# A helical minibinder against a bacterial DUF3221 domain-containing protein

The starting design is a three-helix minibinder of 75 residues that rests against a group of loops and the N-terminal helix of its target, a bacterial DUF3221 domain-containing protein. All structures here are computed, and the binding outcomes drawn from them are predictions rather than measurements.

Target sequence: MKRWLSILAVLGCIVALSGCKNGNEAGQAYFNARVLEVNKEYVDVRCIEAFNSGISVDEEFSVTKDVVSAGGAPELNVDDNIRVVFNGDVMESDPLQIGTVYTIYLLDENGEVIPNN

Starting design: GLSKKEANRLAAEYRKARRKYKKAIKAGASKEEIKRLLAEALALMEILAKYYKEYPNPGKLKSFREFLEFVAKNQ

The predicted pose of the binder on its target:
Amino acid sequence: MKRWLSILAVLGCIVALSGCKNGNEAGQAYFNARVLEVNKEYVDVRCIEAFNSGISVDEEFSVTKDVVSAGGAPELNVDDNIRVVFNGDVMESDPLQIGTVYTIYLLDENGEVIPNN
Amino acid sequence: GLSKKEANRLAAEYRKARRKYKKAIKAGASKEEIKRLLAEALALMEILAKYYKEYPNPGKLKSFREFLEFVAKNQ
Repeated sequence: MKRWLSILAVLGCIVALSGCKNGNEAGQAYFNARVLEVNKEYVDVRCIEAFNSGISVDEEFSVTKDVVSAGGAPELNVDDNIRVVFNGDVMESDPLQIGTVYTIYLLDENGEVIPNN
Repeated sequence: GLSKKEANRLAAEYRKARRKYKKAIKAGASKEEIKRLLAEALALMEILAKYYKEYPNPGKLKSFREFLEFVAKNQ
């Protein structure tokens, strides 16, 4: 109970602060996942290996196929194993969404990256 | 202070603790189990809230408020 009031007080104070520390961070993280469903603009995936990316095993996400890499994403099918390379951000929507997706790789049967192209 | 990578890792632990708490409420778990799971989720939220004081993230803060509202409704 006392902790809730402290948390609320901290949340109330955060609105006023502007940090200048975010401008030059070059964050890149990755996780391995299985494709659950393929949609026109995105895929739904379940994390199978997290690599300390800020993702938990068994979490499910929406991942855009419109990746930053100029070569684009490979063709993705249900049950593919993939590696998602992203900026480390998870958006708290329902369902959860991966932030900026730099690229997606297909994985082979040993879990190793298959190069795109 | 925490790095962005460490904060993102703790955020994943928080989401896991939050899911466990919500599942326990739905399942009608014992008061003692629910209290334990809530304490775990709130401990992580406290650390993350301090991080988001320095690096504002409105979406995360909104999510924290929504969880606290859920907790209050289910006391």

Binder helix 1 runs past target N52, G54 and G88, while its basic side chains pair with target E59, D89 and E92. Helix 3 also reaches target E92, and both helices 2 and 3 lay hydrophobic side chains against the target's helix, between W4 and I14. Each variant is compared with its parent sequence, the best design up to that point.

## Helix 1 and the target's loops

The first variant carries R9Q, replacing an arginine that only grazes target G54. It ranks higher and becomes the parent sequence. Q9 hydrogen-bonds to the backbone of target N52, and the pose shifts, removing helix 2 contacts with target R3, W4 and I7. The shorter, neutral amide probably fits this loop more closely.

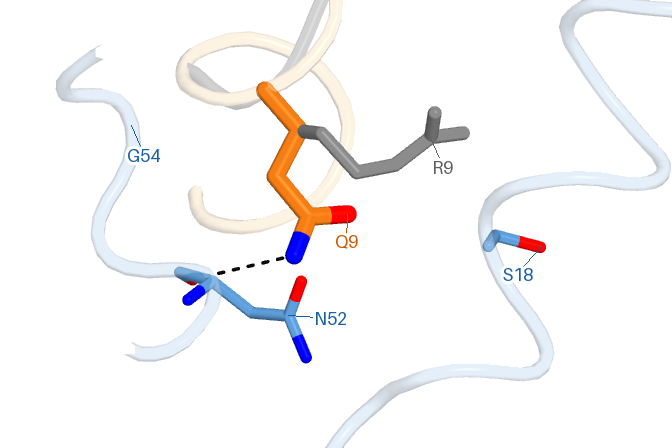
R9Q near target N52 and G54, with the old binder overlaid on the new pose, the old side chain gray, the new one orange and target residues blue. Throughout, dashed lines are the polar contacts of just the one model drawn; the description keeps to bonds found in a majority of the models.

K5E and R19G together replace a lysine now hydrogen-bonded to target N22 and an arginine salt-bridged to target E59. Predicted binding is far worse. E5 merely brushes target A26 and G27, and G19 has no lasting contact. The lost salt bridge, a helix loosened by glycine and the charge reversal could each contribute.

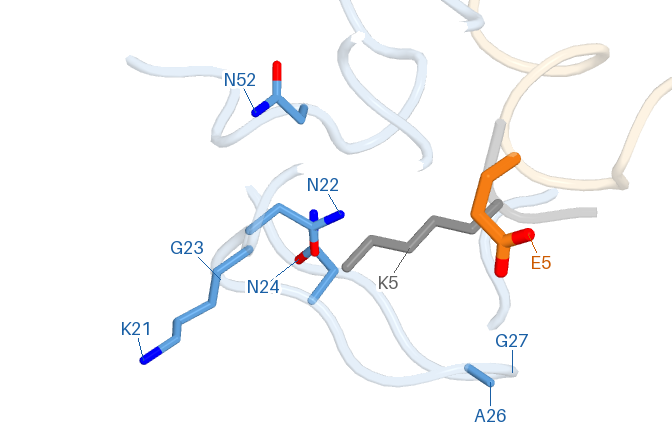
K5E beside target N22, A26 and G27.

A12N alters an alanine lying against target G54, and the accompanying S63H alters a serine hydrogen-bonded to target E92. By the model, this variant is far less likely to bind, and it has no reliable placement. Either larger side chain may crowd a close contact.

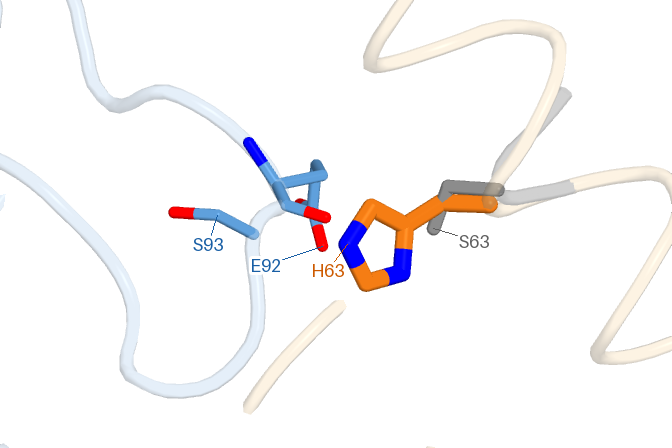
S63H near target E92 and S93, overlaid on the parent's pose.

A12M changes only the alanine facing target G54. The mutation is expected to hurt binding, although methionine reaches target I55 and S56 as well as G54. Its bulk may keep the helix from settling against the loop, despite the added contacts.

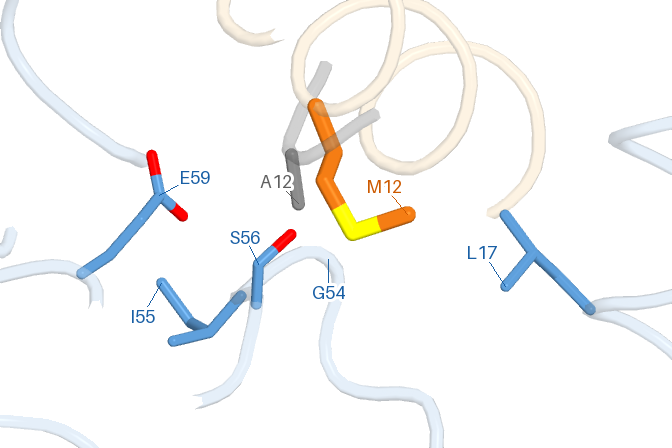
A12M beside target G54, I55 and S56.

K4Y replaces a lysine paired with target D89, alongside L44F at a helix 2 position with no stable target contact. The variant is expected to be a stronger binder, and both mutations are carried forward. In a shifted pose, Y4 rests on target G27 and hydrogen-bonds to the backbone of target N87, while binder K60 moves its salt bridge from target E92 to D89. F44 stays off the interface, so tyrosine, whose flat ring suits an exposed glycine, is the likelier contributor, though this pair cannot establish that.

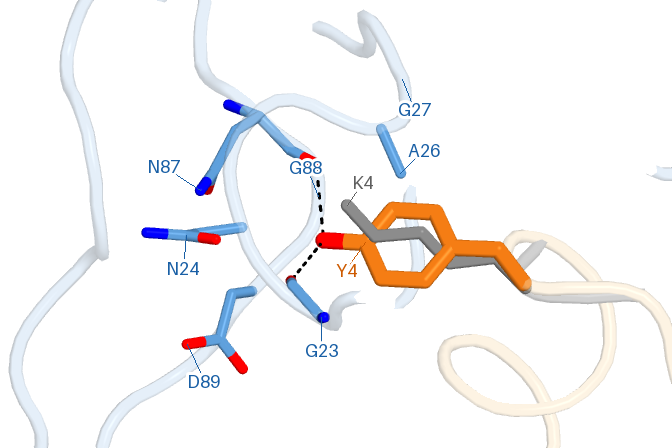
K4Y near target G27, N87 and D89, with the old binder overlaid on the new pose.

## Contacts around target G27, G54 and D89

Q9E, Y52F, K60A and V71I come together. Q9 bonds to the backbone of target N52, K60 engages target D89, V90 and E92, and the other two make no persistent contact. The variant ranks far lower, with no dependable pose. Removing a lysine and adding an acid plausibly suits this acidic surface poorly.

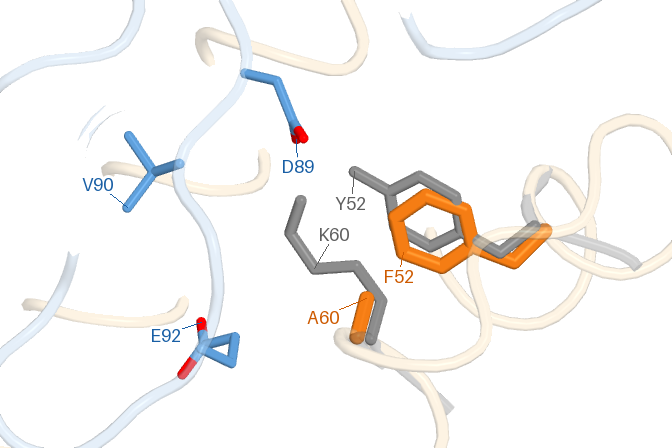
K60A and Y52F with target D89, V90 and E92, overlaid on the parent's pose.

A12M is now made in the parent sequence containing Y4, where A12 still meets target G54. It is predicted to bind far worse. Methionine moves onto target E59, and binder Y4 and N8 abandon target G27, N87 and G88 for F51 and N52. The extra bulk appears to push helix 1 out of position.

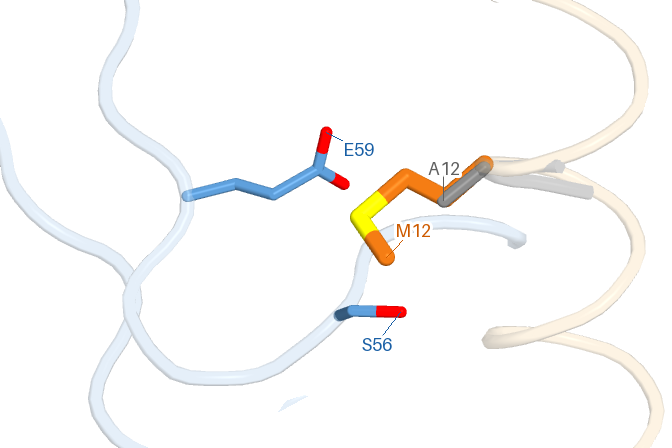
A12M near target S56 and E59, with the old binder overlaid on the new pose.

Y4K, Q9A, Y55N and S63F change residues that contact, respectively, target G27 and N87, N52, K21 (faintly) and E92. A much weaker binder is expected, and the model cannot place it with confidence. Several hydrogen-bonding groups disappear at once, which may explain the decline.

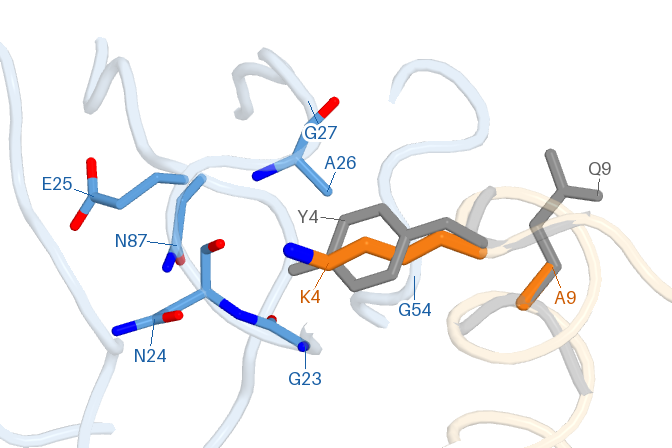
Y4K and Q9A near target G27, G54 and N87, overlaid on the parent's pose.

K5H, at a lysine now skimming target N52, is paired with A12M opposite target G54. This combination ranks far lower. H5 finds no steady partner, M12 again lies on target E59, and the shifted pose separates binder Y4 from target G27. The resemblance to A12M alone points to methionine as the likely cause.

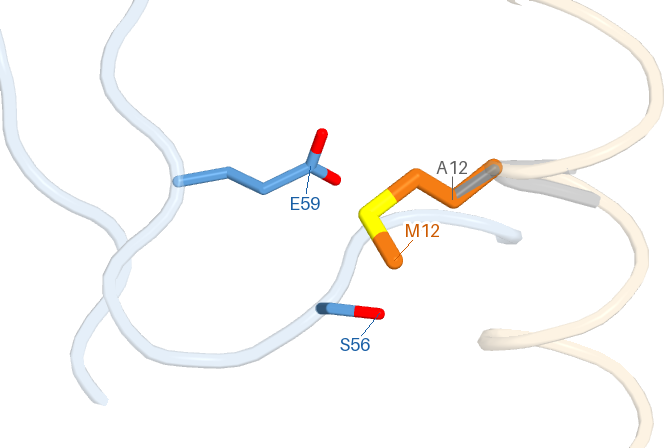
A12M beside target S56 and E59, with the old binder overlaid on the new pose.

Another variant combines G1Q, Y4G, A12N and R18K. G1 is free of the target, whereas Y4 contacts target G27 and N87, A12 target G54, and R18 target E92. The model finds binding far less likely and yields no trustworthy pose. Loss of the ring and crowding at position 12 are both plausible reasons.

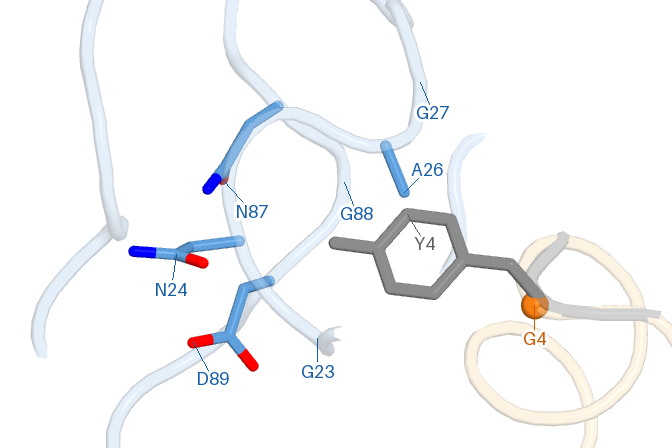
Y4G near target G27 and N87, overlaid on the parent's pose.

## Positions in and around the binding face

F44K puts a charge in place of a phenylalanine with no regular target contact. It is expected to hurt binding greatly. K44 does not engage the target either, yet the binder adopts a different pose. Direct contacts offer no explanation, though lysine may disturb the binder's own hydrophobic packing.

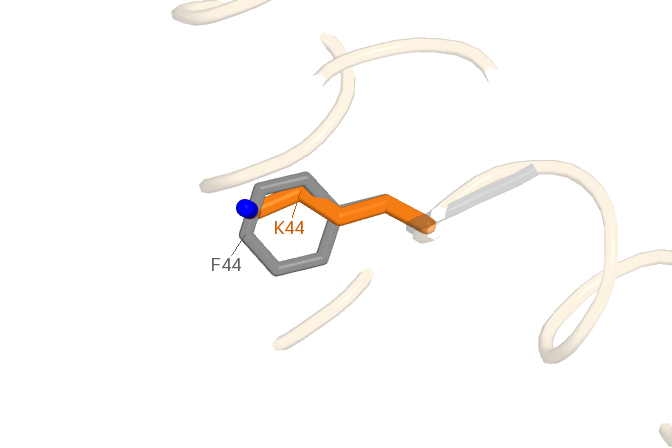
F44K, with the old binder overlaid on the new pose and no target residue close enough to draw.

F64Y adds a hydroxyl to a helix 3 ring that initially touches target L11 but has no stable contact in the parent sequence. The variant ranks far lower and its placement is uncertain. The interface does not account for this, but a polar group may be unwelcome between the binder's helices.

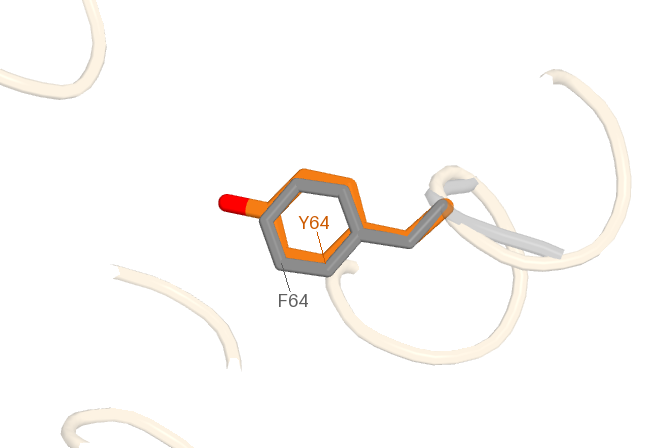
F64Y overlaid on the parent's pose, with no target residue close enough to draw.

A12G removes the methyl group that sits against target G54. Binding is predicted to be far worse, and no convincing pose emerges. Glycine probably sacrifices both packing and helix stability. Taken with A12M, this suggests that alanine is close to the ideal size here.

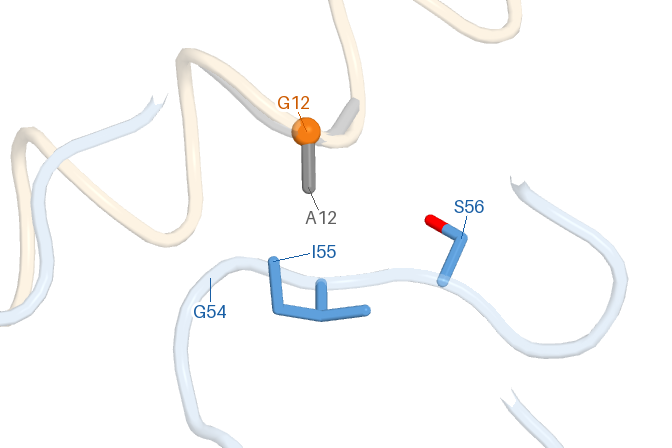
A12G beside target G54, I55 and S56, overlaid on the parent's pose.

Y4K replaces the tyrosine on target G27 and N87, while Y55N replaces one that grazes target K21. The pair is expected to give a weaker binder. K4 regains its salt bridge to target D89, K60 loses its own, and the pose shifts, adding contacts with target V10 and L11. This supports a role for Y4, although Y55N may share responsibility.

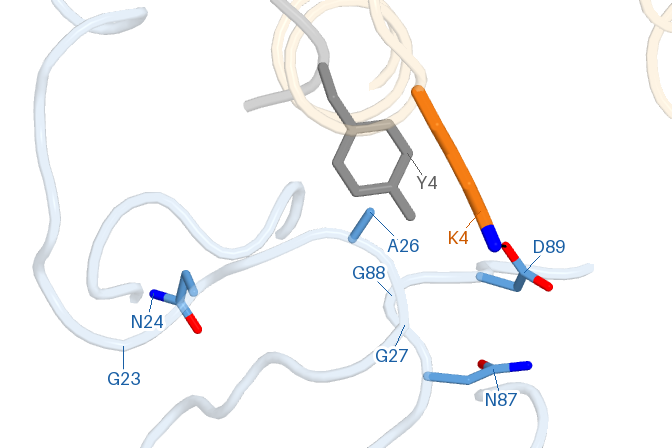
Y4K near target G27, N87 and D89.

## The binder's loop and the contacts flanking it

K5H, K20A, F44L and N57D all affect peripheral positions: K5 and N57 lightly touch target N52 and D89, respectively, and the others have no steady partner. The variant ranks higher and becomes the parent sequence. Binder Q9 gains packing against target N52, but H5, A20 and L44 make no lasting contact, and D57 lies near the like charge of target D89. These contacts do not readily explain the gain, and no single mutation can be credited.

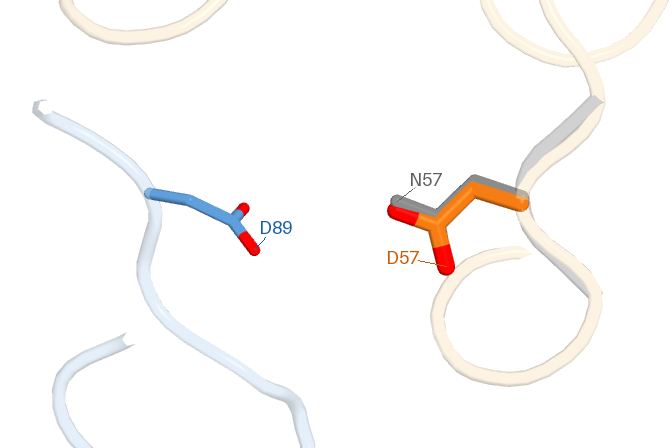
N57D beside target D89, with the old binder overlaid on the new pose.

In helix 2, A49L enlarges an alanine that just reaches target I14, and E54R reverses a charge currently without a target partner. Predicted binding is essentially unchanged, so the parent sequence stays. L49 meets target L11, while binder L42 and E46 contact target W4 and I7. Extra packing along this target helix seems to add little.

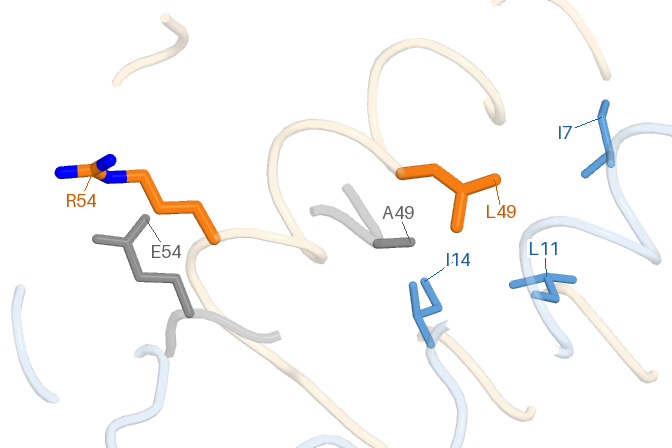
A49L and E54R with target I7, L11 and I14.

Y14S and M45R change residues with no consistent target contact, and are joined by Y55N and P56M, where the binder's loop skims target C20, K21 and G23. By the model, binding becomes far less likely, and the pose is unresolved. Losing hydrophobic side chains and a loop proline may destabilize the binder's fold.

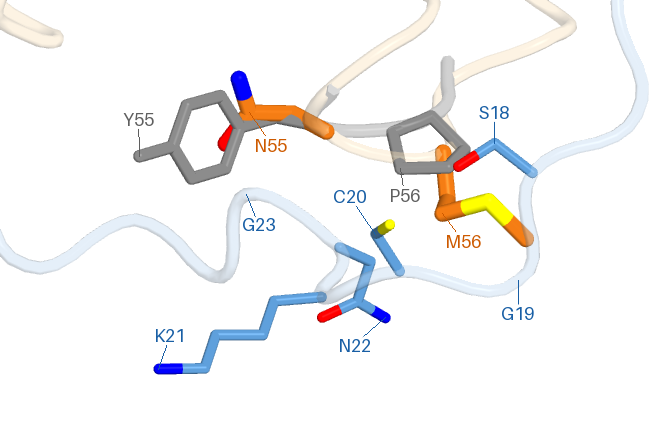
P56M and Y55N near target C20, K21 and G23, overlaid on the parent's pose.

L61F exchanges the helix 3 leucine resting on target I14 for an aromatic residue. The result is expected to be a much weaker binder, with no well-defined pose. Both side chains are hydrophobic, so the likely difficulty is the size and shape of the ring.

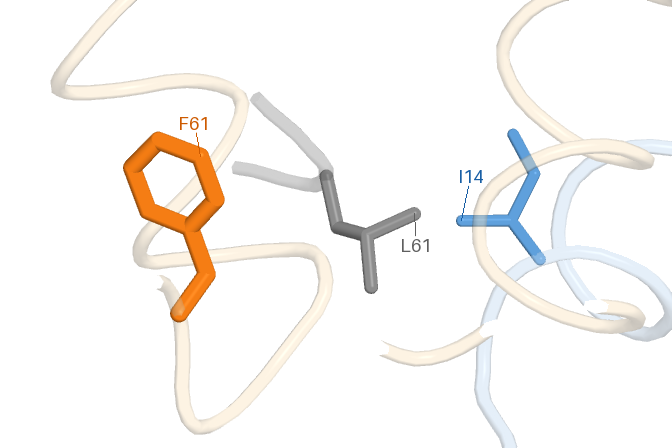
L61F beside target I14, overlaid on the parent's pose.

R15K, K35D, K53R and D57N are introduced together. R15 bonds to the backbone of target G54, pairs with target E59 and lies against target V90 and L96; K53 touches target I14, D57 neighbors target D89, and K35 has no partner. The variant ranks far lower and cannot be reliably placed. Lysine may be unable to reproduce the network made by arginine's broad guanidinium group, though R15K is not tested alone.

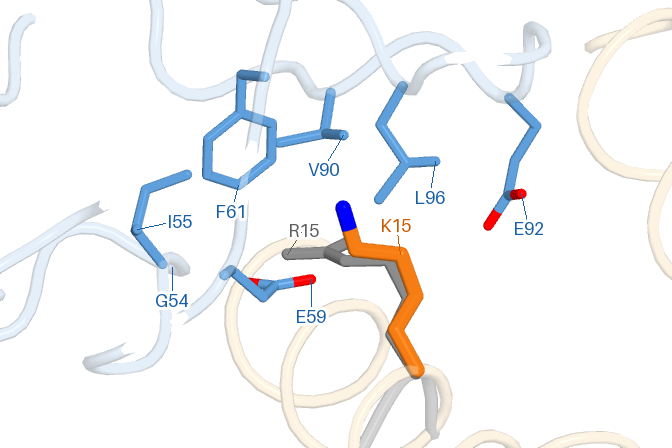
R15K among target G54, E59, V90 and L96, overlaid on the parent's pose.

## The interface as a whole

The best design carries K4Y, K5H, R9Q, K20A and N57D, with position 44 back at its original leucine. It ranks far higher than the starting design, and its interface is predicted with confidence.

Final design: GLSYHEANQLAAEYRKARRAYKKAIKAGASKEEIKRLLAEALALMEILAKYYKEYPDPGKLKSFREFLEFVAKNQ

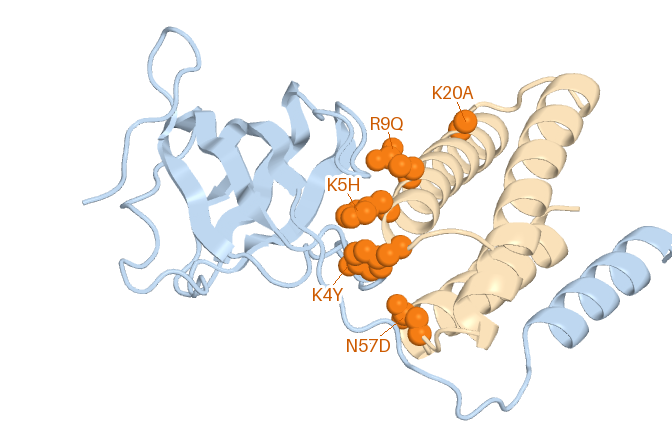
The final complex, with the target pale blue, the binder pale orange and side chains that differ from the start as orange spheres.

The predictions favor a binder whose first helix follows the exposed backbone of the target's loops. That means tyrosine at position 4 for target G27 and N87, neutral amides at 8 and 9 for target G88 and N52, and alanine at 12 against target G54. The preferences at 9 and 12 are the best supported, since they rest on single mutations.

The favored designs also meet the target's acids with basic side chains: R15 and R19 at target E59, R18 at target E92, and K60 at target D89. A small hydroxyl side chain, S63, adds a hydrogen bond to target E92. These residues are changed only in combinations, so their individual importance is inferred. Binder K53, L61 and L68 supply aliphatic packing against the target's helix.

The predictions argue against methionine or glycine at position 12, phenylalanine at 61, and stripping basic residues from the interface. They also disfavor added polarity at 44 and 64, where hydrophobic side chains appear to matter even without steady contact with the target.